# Side-chain replacements in a nanobody against protein aq_1857

The target, bacterial protein aq_1857: MQEQAQQFIFKVTDKAVEEIKKVAQENNIENPILRIRVVPGGCSGFQYAMGFDDTVEEGDHVFEYDGVKVVIDPFSMPYVNGAELDYVVDFMGGGFTIRNPNATGSCGCGSSFSCG

The starting nanobody: QVQLQESGGGLVQAGGSLRLSCAASGSIRVLFPMGWYRQAPGKEREQVAGINYYGNTYYADSVKGRFTISRDNDTVYLQMNSLKPEDTAVYYCAATSDFMARYEDSYDYWGQGTQVTVSS

Predicted structure:
């Protein structure tokens, strides 16, 4: 496999940026780095993991939106290329979601996916 | 270093109530979801309840309607009503820093546990 540097896209909505900043502020995190990973698990074979991190590693893909750094490791990046992180609020409450064009299916939990 | 400290355990008569608390400290990471597990002697550890950062909750079937999990900043509570001898166990607080973790997933951080004993 030959990876094309600098051609990856990961989108973050204004709502998601605002919520990340709010959570960071509530927890005294000055320079928020949000790490997104694709990990084995869930009913569909893969699932997302997302949390604050304190460092950017060599080889990470970095996307910056209004002072928030979203970092994605080189293994995960192809699986989420072209995906979008959003924050949605409905009658069930608020939550982050990833809309991923590479996903080929999901189970009823909504947090896992298959990717070929 | 993340520290989880449970409190509120003890001895209570069947039909009684207890309220467990779990305080989190020592991390620059956001700790959620958080949850409660229990383990009786000679039995497997089981998840009792979970709560995410935004207040969405999960309960095991064995405790639905009797237990309530809630969160106030860095503290998570488990209100246990209508206690039965079967609820006797060590109760553990658990947490992760993964916003997308489900309640049934593995948790990264664990407390030392607090004993709950329900006598007949």

Residues were numbered sequentially along each chain, without an antibody numbering scheme. Nothing was measured in the laboratory: every structure and binding outcome was a computational prediction.

The target site combined a helical surface (Glu19, Val23, Glu26, Asn27) with strands that included Gln47 to Phe52 and Phe96 to Ile98. The nanobody met it with CDR1 (Arg29, Val30), CDR2 (Tyr53, Tyr54) and CDR3 (Asp98, Phe99, Met100). Each candidate was compared with the parent sequence, the best design up to that point. All replacements were in the nanobody.

## 1. Positions 53, 99 and 105

With tryptophan in place of Tyr53, leucine in place of Phe99 and valine in place of Asp105, the candidate ranked worse. Tyr53 had packed against target Val23 and hydrogen-bonded to Glu26 and Asn27, while Phe99 lay against target Val23, Met50, Gly51, Phe52 and Phe96. Tryptophan lacks tyrosine's hydroxyl, a possible cost, but no reliable pose emerged to show the new contacts.

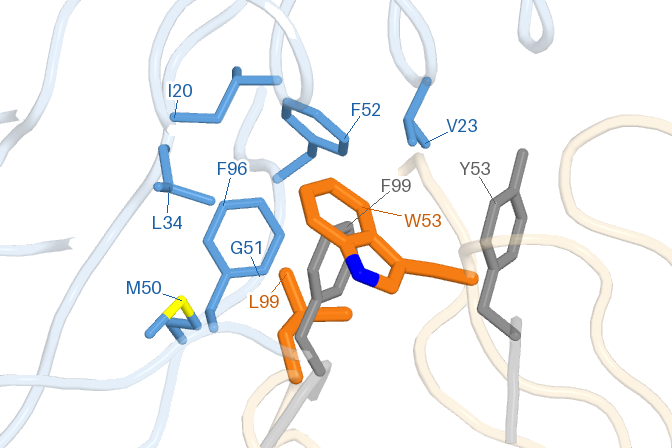
Leucine for Phe99 and tryptophan for Tyr53 near target Val23, Met50 and Phe96, with old side chains gray, new ones orange and target residues blue. In every panel, a dashed line is a polar contact in that particular model; some don't hold up in repeat predictions, and the text doesn't count them.

## 2. Positions 29, 30 and 102

Serine in place of Arg29, isoleucine in place of Val30 and leucine in place of Arg102 were predicted to weaken binding. Arg29 had formed a salt bridge with target Asp53, which short, neutral serine cannot reproduce. Val30 had rested on target Asn27 and Phe52, but the uncertain model could not show whether isoleucine fitted there.

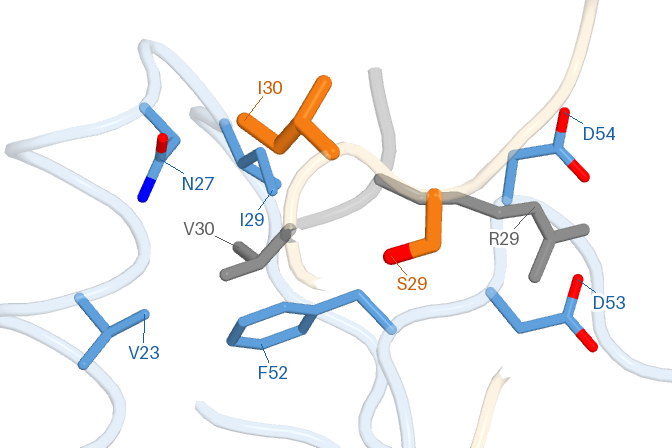
Isoleucine for Val30 and serine for Arg29 near target Asn27, Phe52 and Asp53.

## 3. Positions 53, 99 and 100

Predicted affinity decreased with glycine in place of both Tyr53 and Phe99 and asparagine in place of Met100. Two aromatic rings disappeared, and a polar amide replaced the methionine that had packed on target Met50. No dependable pose resulted, plausibly because so much nonpolar surface was gone.

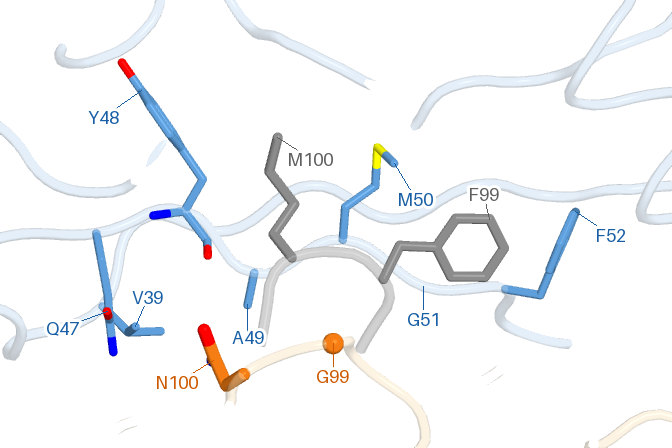
Asparagine for Met100 and glycine for Phe99, overlaid on the parent pose near target Tyr48, Met50 and Phe52.

## 4. Positions 98, 100 and 105

A candidate with isoleucine in place of Asp98, tyrosine in place of Met100 and histidine in place of Asp105 also ranked worse, and its placement was uncertain. Asp98 had packed on target Ala49 and hydrogen-bonded to the backbone of target Met50. Isoleucine has no polar side-chain atoms for such a bond, and a rigid ring at 100 may have fitted less easily than methionine.

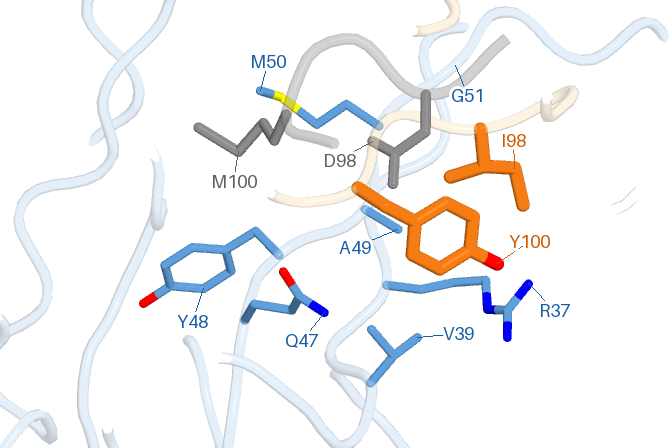
Isoleucine for Asp98 and tyrosine for Met100 near target Tyr48, Ala49 and Met50.

## 5. Positions 29, 56 and 97

Methionine in place of Arg29, aspartate in place of Asn56 and lysine in place of Ser97 were predicted to destabilize the complex. Methionine lacked the charge to pair with target Asp53. Ser97 had only grazed target Met50 to Phe52, a largely nonpolar stretch that might suit lysine poorly, though the pose was too doubtful to tell.

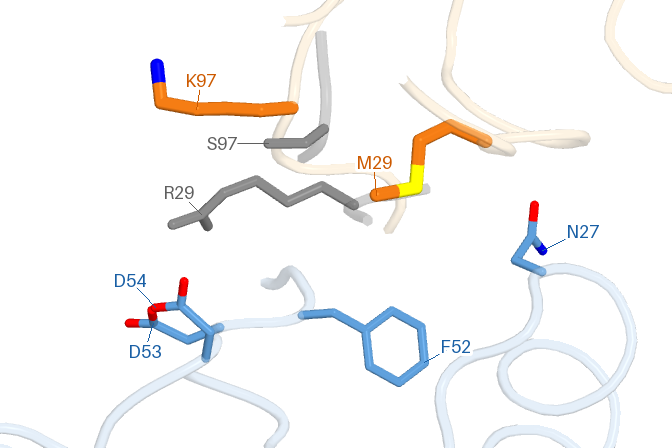
Methionine for Arg29 and lysine for Ser97, overlaid on the parent pose near target Phe52 and Asp53.

## 6. Positions 30, 98 and 105

Putting phenylalanine in place of Val30, leucine in place of Asp98 and glycine in place of Asp105 lowered predicted affinity. Again, position 98 lost the polar group that could bond to the target's Met50 backbone. The ring at 30 might also have crowded target Asn27 and Phe52, but no trustworthy arrangement was found.

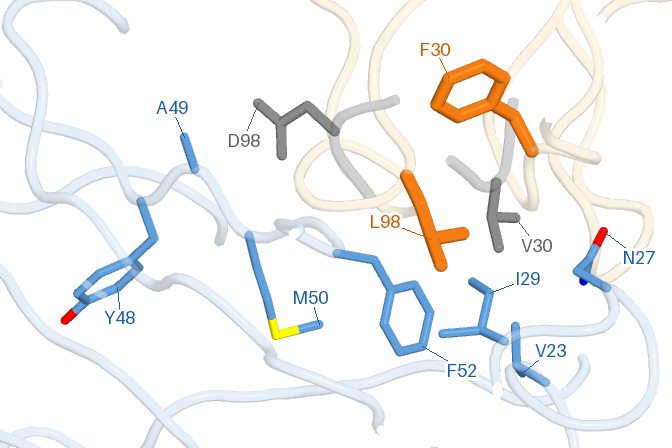
Leucine for Asp98 and phenylalanine for Val30, overlaid on the parent pose near target Asn27, Met50 and Phe52.

## 7. Positions 53, 102 and 105

Histidine in place of Tyr53, lysine in place of Arg102 and asparagine in place of Asp105 ranked worse, with no convincing pose. Arg102 and Asp105 had made only glancing contact, so suspicion fell on position 53. Histidine can hydrogen-bond, but its shorter reach may not have spanned target Val23, Glu26 and Asn27.

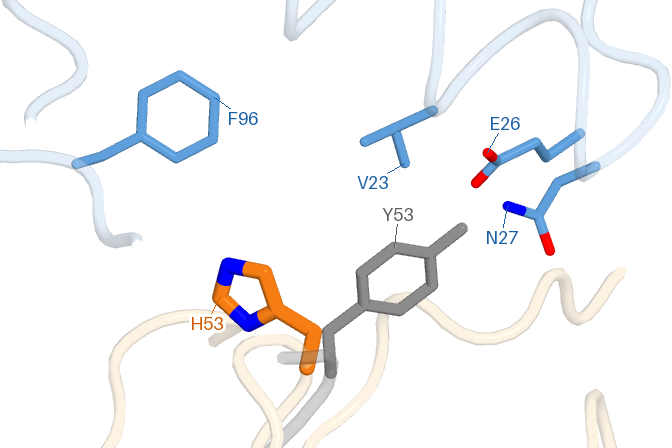
Histidine for Tyr53, overlaid on the parent pose near target Val23, Glu26 and Asn27.

## 8. Positions 29, 53 and 100

Binding was predicted to weaken with proline in place of Arg29, lysine in place of Tyr53 and aspartate in place of Met100. The model did not settle on an interface. Proline removed the partner of target Asp53, lysine offered no ring to target Val23, and aspartate put a charge where nonpolar packing on target Met50 had been. Any of these could have contributed.

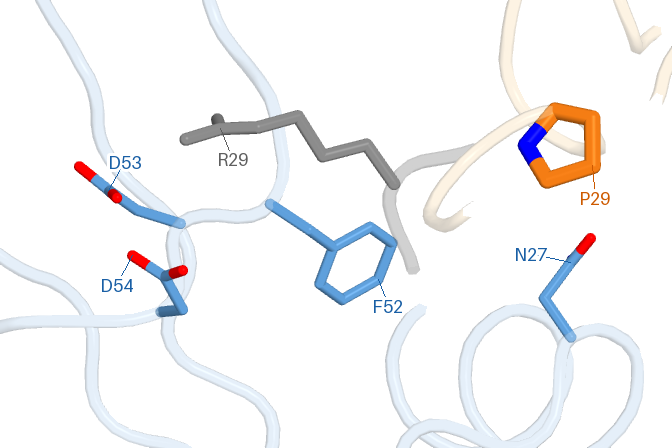
Proline for Arg29, overlaid on the parent pose near target Phe52 and Asp53.

## 9. Positions 53, 54 and 99

Isoleucine in place of Tyr53, glycine in place of Tyr54 and tyrosine in place of Phe99 were predicted to destabilize the complex. Tyr54 had both packed against and hydrogen-bonded to target Glu19, so CDR2 lost the hydroxyls facing the helix. Another hydroxyl appeared at 99, in mostly nonpolar surroundings. The new contacts could not be resolved.

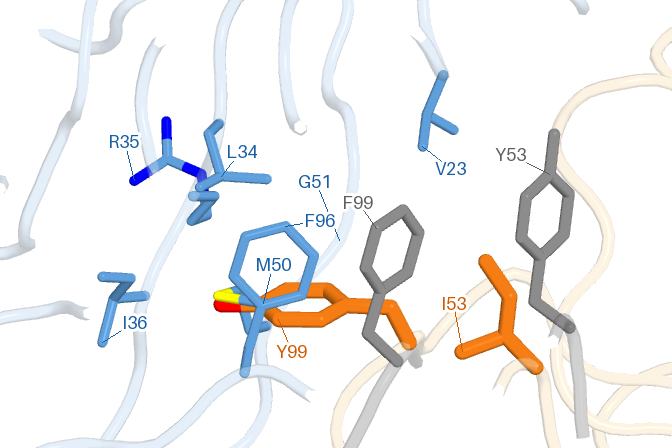
Tyrosine for Phe99 and isoleucine for Tyr53, overlaid on the parent pose near target Val23, Met50 and Phe96.

## 10. Positions 28, 53 and 97

The candidate carrying phenylalanine in place of Ile28 and lysine in place of both Tyr53 and Ser97 ranked worse. Ile28 had merely brushed target Ile29. Lysine at 53 might have been expected to attract target Glu26, yet no reliable pose formed, perhaps because charge could not stand in for the tyrosine's packing and hydrogen bonds.

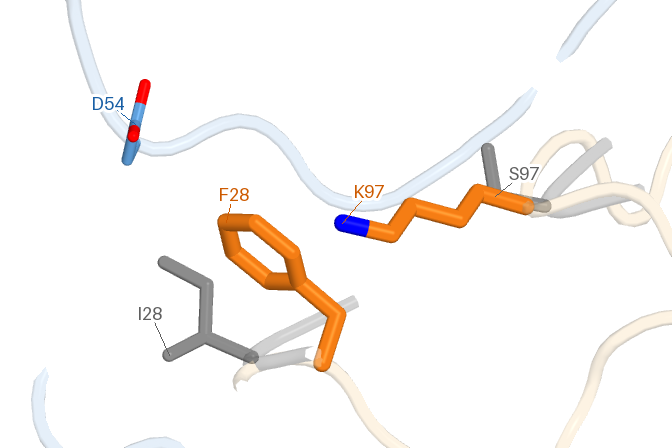
Phenylalanine for Ile28 and lysine for Ser97, overlaid on the parent pose with target Asp54.

## 11. Positions 30, 56 and 97

Predicted affinity fell with phenylalanine in place of Val30, glycine in place of Asn56 and threonine in place of Ser97. Of the old residues, only Val30 had packed appreciably, against target Asn27 and Phe52. As in candidate 6, a ring may have been too large there, although the unsettled pose left this open.

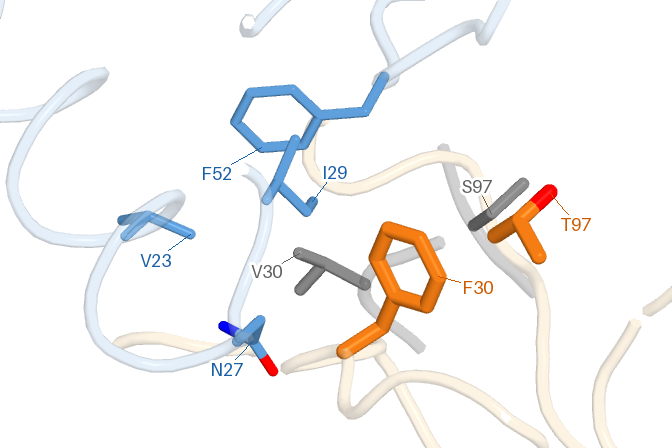
Phenylalanine for Val30 and threonine for Ser97, overlaid on the parent pose near target Asn27 and Phe52.

## 12. Positions 54, 97 and 98

Phenylalanine in place of Tyr54, asparagine in place of Ser97 and threonine in place of Asp98 were predicted to weaken binding. Phenylalanine lacked the hydroxyl suited to target Glu19, and branched threonine may not have reached the target's Met50 backbone as aspartate had. No firm pose emerged, and the starting design remained the parent sequence.

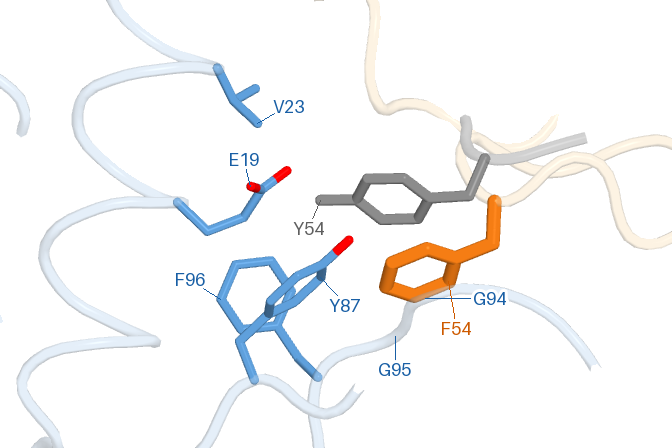
Phenylalanine for Tyr54, overlaid on the parent pose near target Glu19 and Tyr87.

## 13. Positions 98, 100 and 106

Asparagine in place of Asp98, leucine in place of Met100 and proline in place of Ser106 were predicted to stabilize the complex. Asn98 preserved the packing on target Ala49 and the hydrogen bond to the Met50 backbone, with a similar shape but no charge. Whereas Met100 had packed only on target Met50, Leu100 also reached Tyr48, Ala49, Phe96 and Ile98.

That broader nonpolar fit was a plausible source of the gain, though no replacement was tested alone. Position 106 had no steady contact before or after, and nanobody Phe99 lost its packing on target Phe52. This candidate became the parent sequence.

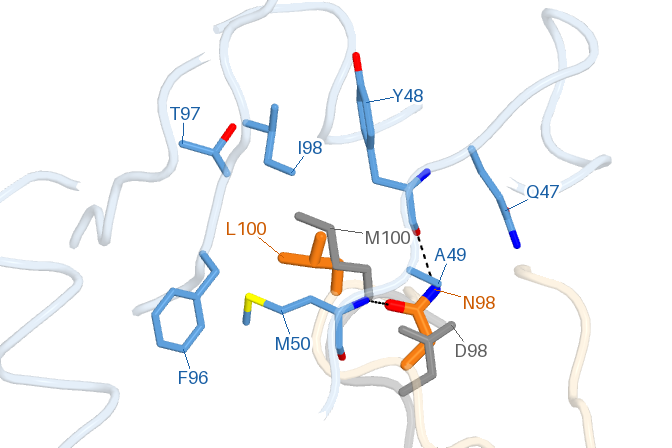
Leucine for Met100 and asparagine for Asp98 near target Ala49, Met50, Phe96 and Ile98.

## 14. Positions 58, 99 and 105

Predicted affinity increased with valine in place of Tyr58, leucine in place of Phe99 and glycine in place of Asp105. Leu99 kept the backbone-to-backbone hydrogen bond with target Met50 and the packing on Met50 and Phe96, while giving up Val23 and gaining Gly51 and Phe52. Val58 just touched target Met92, and Gly105 lost a faint contact with target Gln47.

Elsewhere, nanobody Phe32 packed on target Phe96, Leu100 reached target Thr97, and Arg102 formed a salt bridge with target Asp90. The smaller leucine may have let the loops settle closer. Leu99 and Gly105 had each appeared in a lower-ranking candidate, so those earlier results had not ruled them out. All three replacements were carried forward.

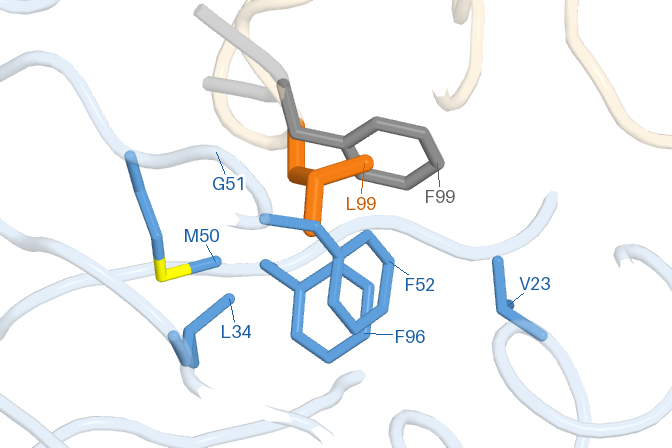
Leucine for Phe99 near target Met50, Gly51, Phe52 and Phe96.

## 15. Positions 56, 99 and 100

With lysine in place of Asn56, arginine in place of Leu99 and valine in place of Leu100, the candidate ranked far worse and had no credible pose. Both leucines had packed on target Met50 and Phe96. Arginine probably faced the cost of burying a charge there, and shorter valine may have fallen short of target Tyr48 and Ile98. The parent sequence was kept.

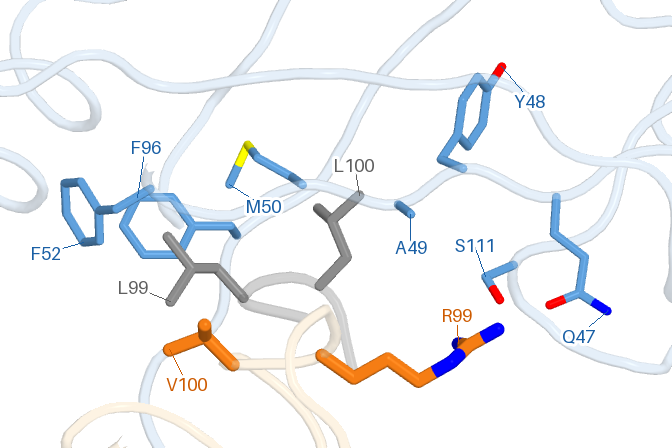
Valine for Leu100 and arginine for Leu99, overlaid on the parent pose near target Tyr48, Met50 and Phe96.

## 16. Positions 30, 53 and 106

Alanine in place of Val30, asparagine in place of Tyr53 and leucine in place of Pro106 were predicted to weaken binding greatly. Val30 had by then packed on target Val23 as well as Asn27 and Phe52, and Tyr53 still held the helix. Shrinking both probably left that surface poorly covered, though the pose was unreliable. None of these replacements was retained.

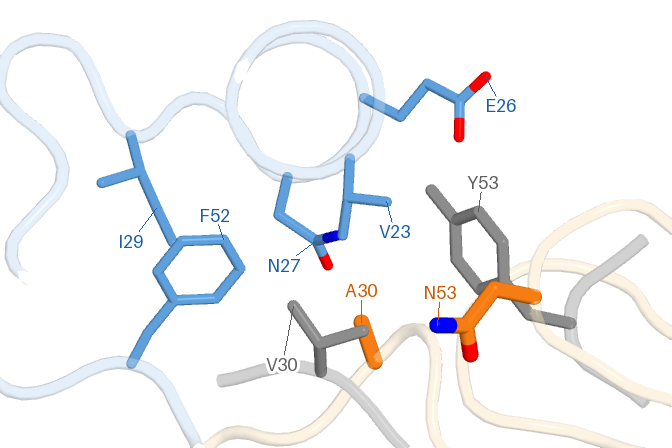
Alanine for Val30 and asparagine for Tyr53 near target Val23, Glu26 and Asn27.

## 17. Positions 33, 102 and 103

Valine in place of Pro33, threonine in place of Arg102 and proline in place of Tyr103 ranked better. Arg102's salt bridge with target Asp90 vanished, as did Tyr103's packing and backbone hydrogen bond with target Met92. None of the new residues made steady contact, so the contacts did not explain the gain. A change in loop shape was one possibility. All three replacements were kept.

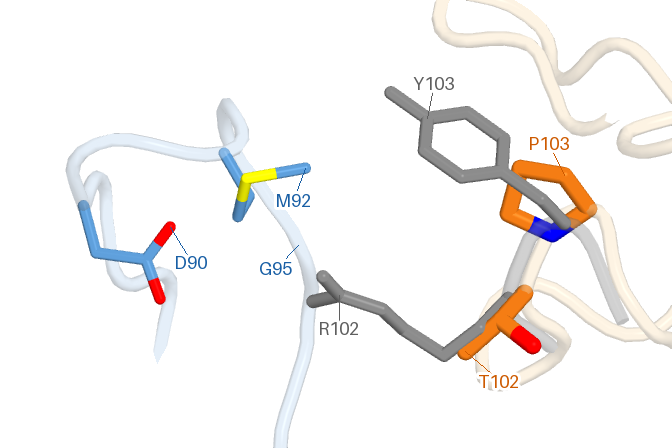
Threonine for Arg102 and proline for Tyr103 near target Asp90 and Met92.

## The resulting design and what the predictions favored

Candidate 17 was the best overall, combining its replacements with those of candidates 13 and 14. It ranked far better than the start and had a confidently predicted interface.

Its sequence: QVQLQESGGGLVQAGGSLRLSCAASGSIRVLFVMGWYRQAPGKEREQVAGINYYGNTVYADSVKGRFTISRDNDTVYLQMNSLKPEDTAVYYCAATSNLLATPEGPYDYWGQGTQVTVSS

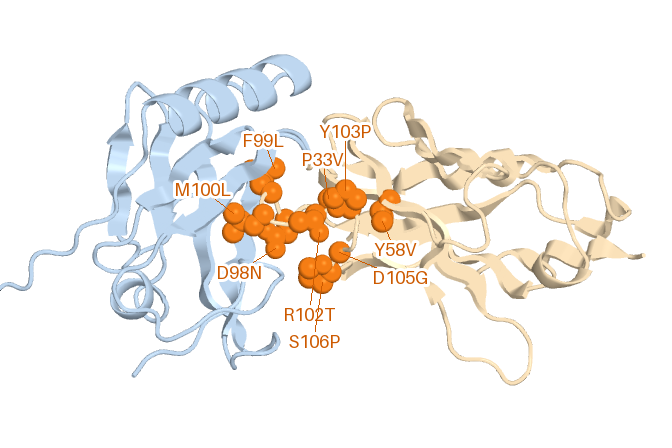
The whole final complex, with the target pale blue, the nanobody pale orange and side chains that differ from the start as orange spheres.

Along the target's strands, the predictions favored a compact polar residue at nanobody position 98, followed by two medium-sized nonpolar ones. Asn98 and the Leu99 backbone hydrogen-bonded to the target's Met50 backbone. Leu99 and Leu100 together covered target Tyr48, Met50, Phe52, Phe96 and Ile98, with nanobody Phe32 also packing on Phe96.

At the helix, they favored keeping nanobody Tyr53 against target Val23, Glu26 and Asn27, and Tyr54 against Glu19 and nearby Tyr87, where tyrosine offered both a ring and a hydroxyl. Nanobody Val30 fitted against target Val23, Asn27 and Phe52. Arg29 also stayed, ending with a hydrogen bond to the target's Phe52 backbone instead of its original salt bridge. Contacts from nanobody positions 102 and 103 appeared dispensable.

Because replacements always came in groups, the cautions were inferences. The predictions argued against charged residues at 99 or 100, purely nonpolar ones at 98, resizing Val30, and giving up Arg29 or either tyrosine at 53 and 54.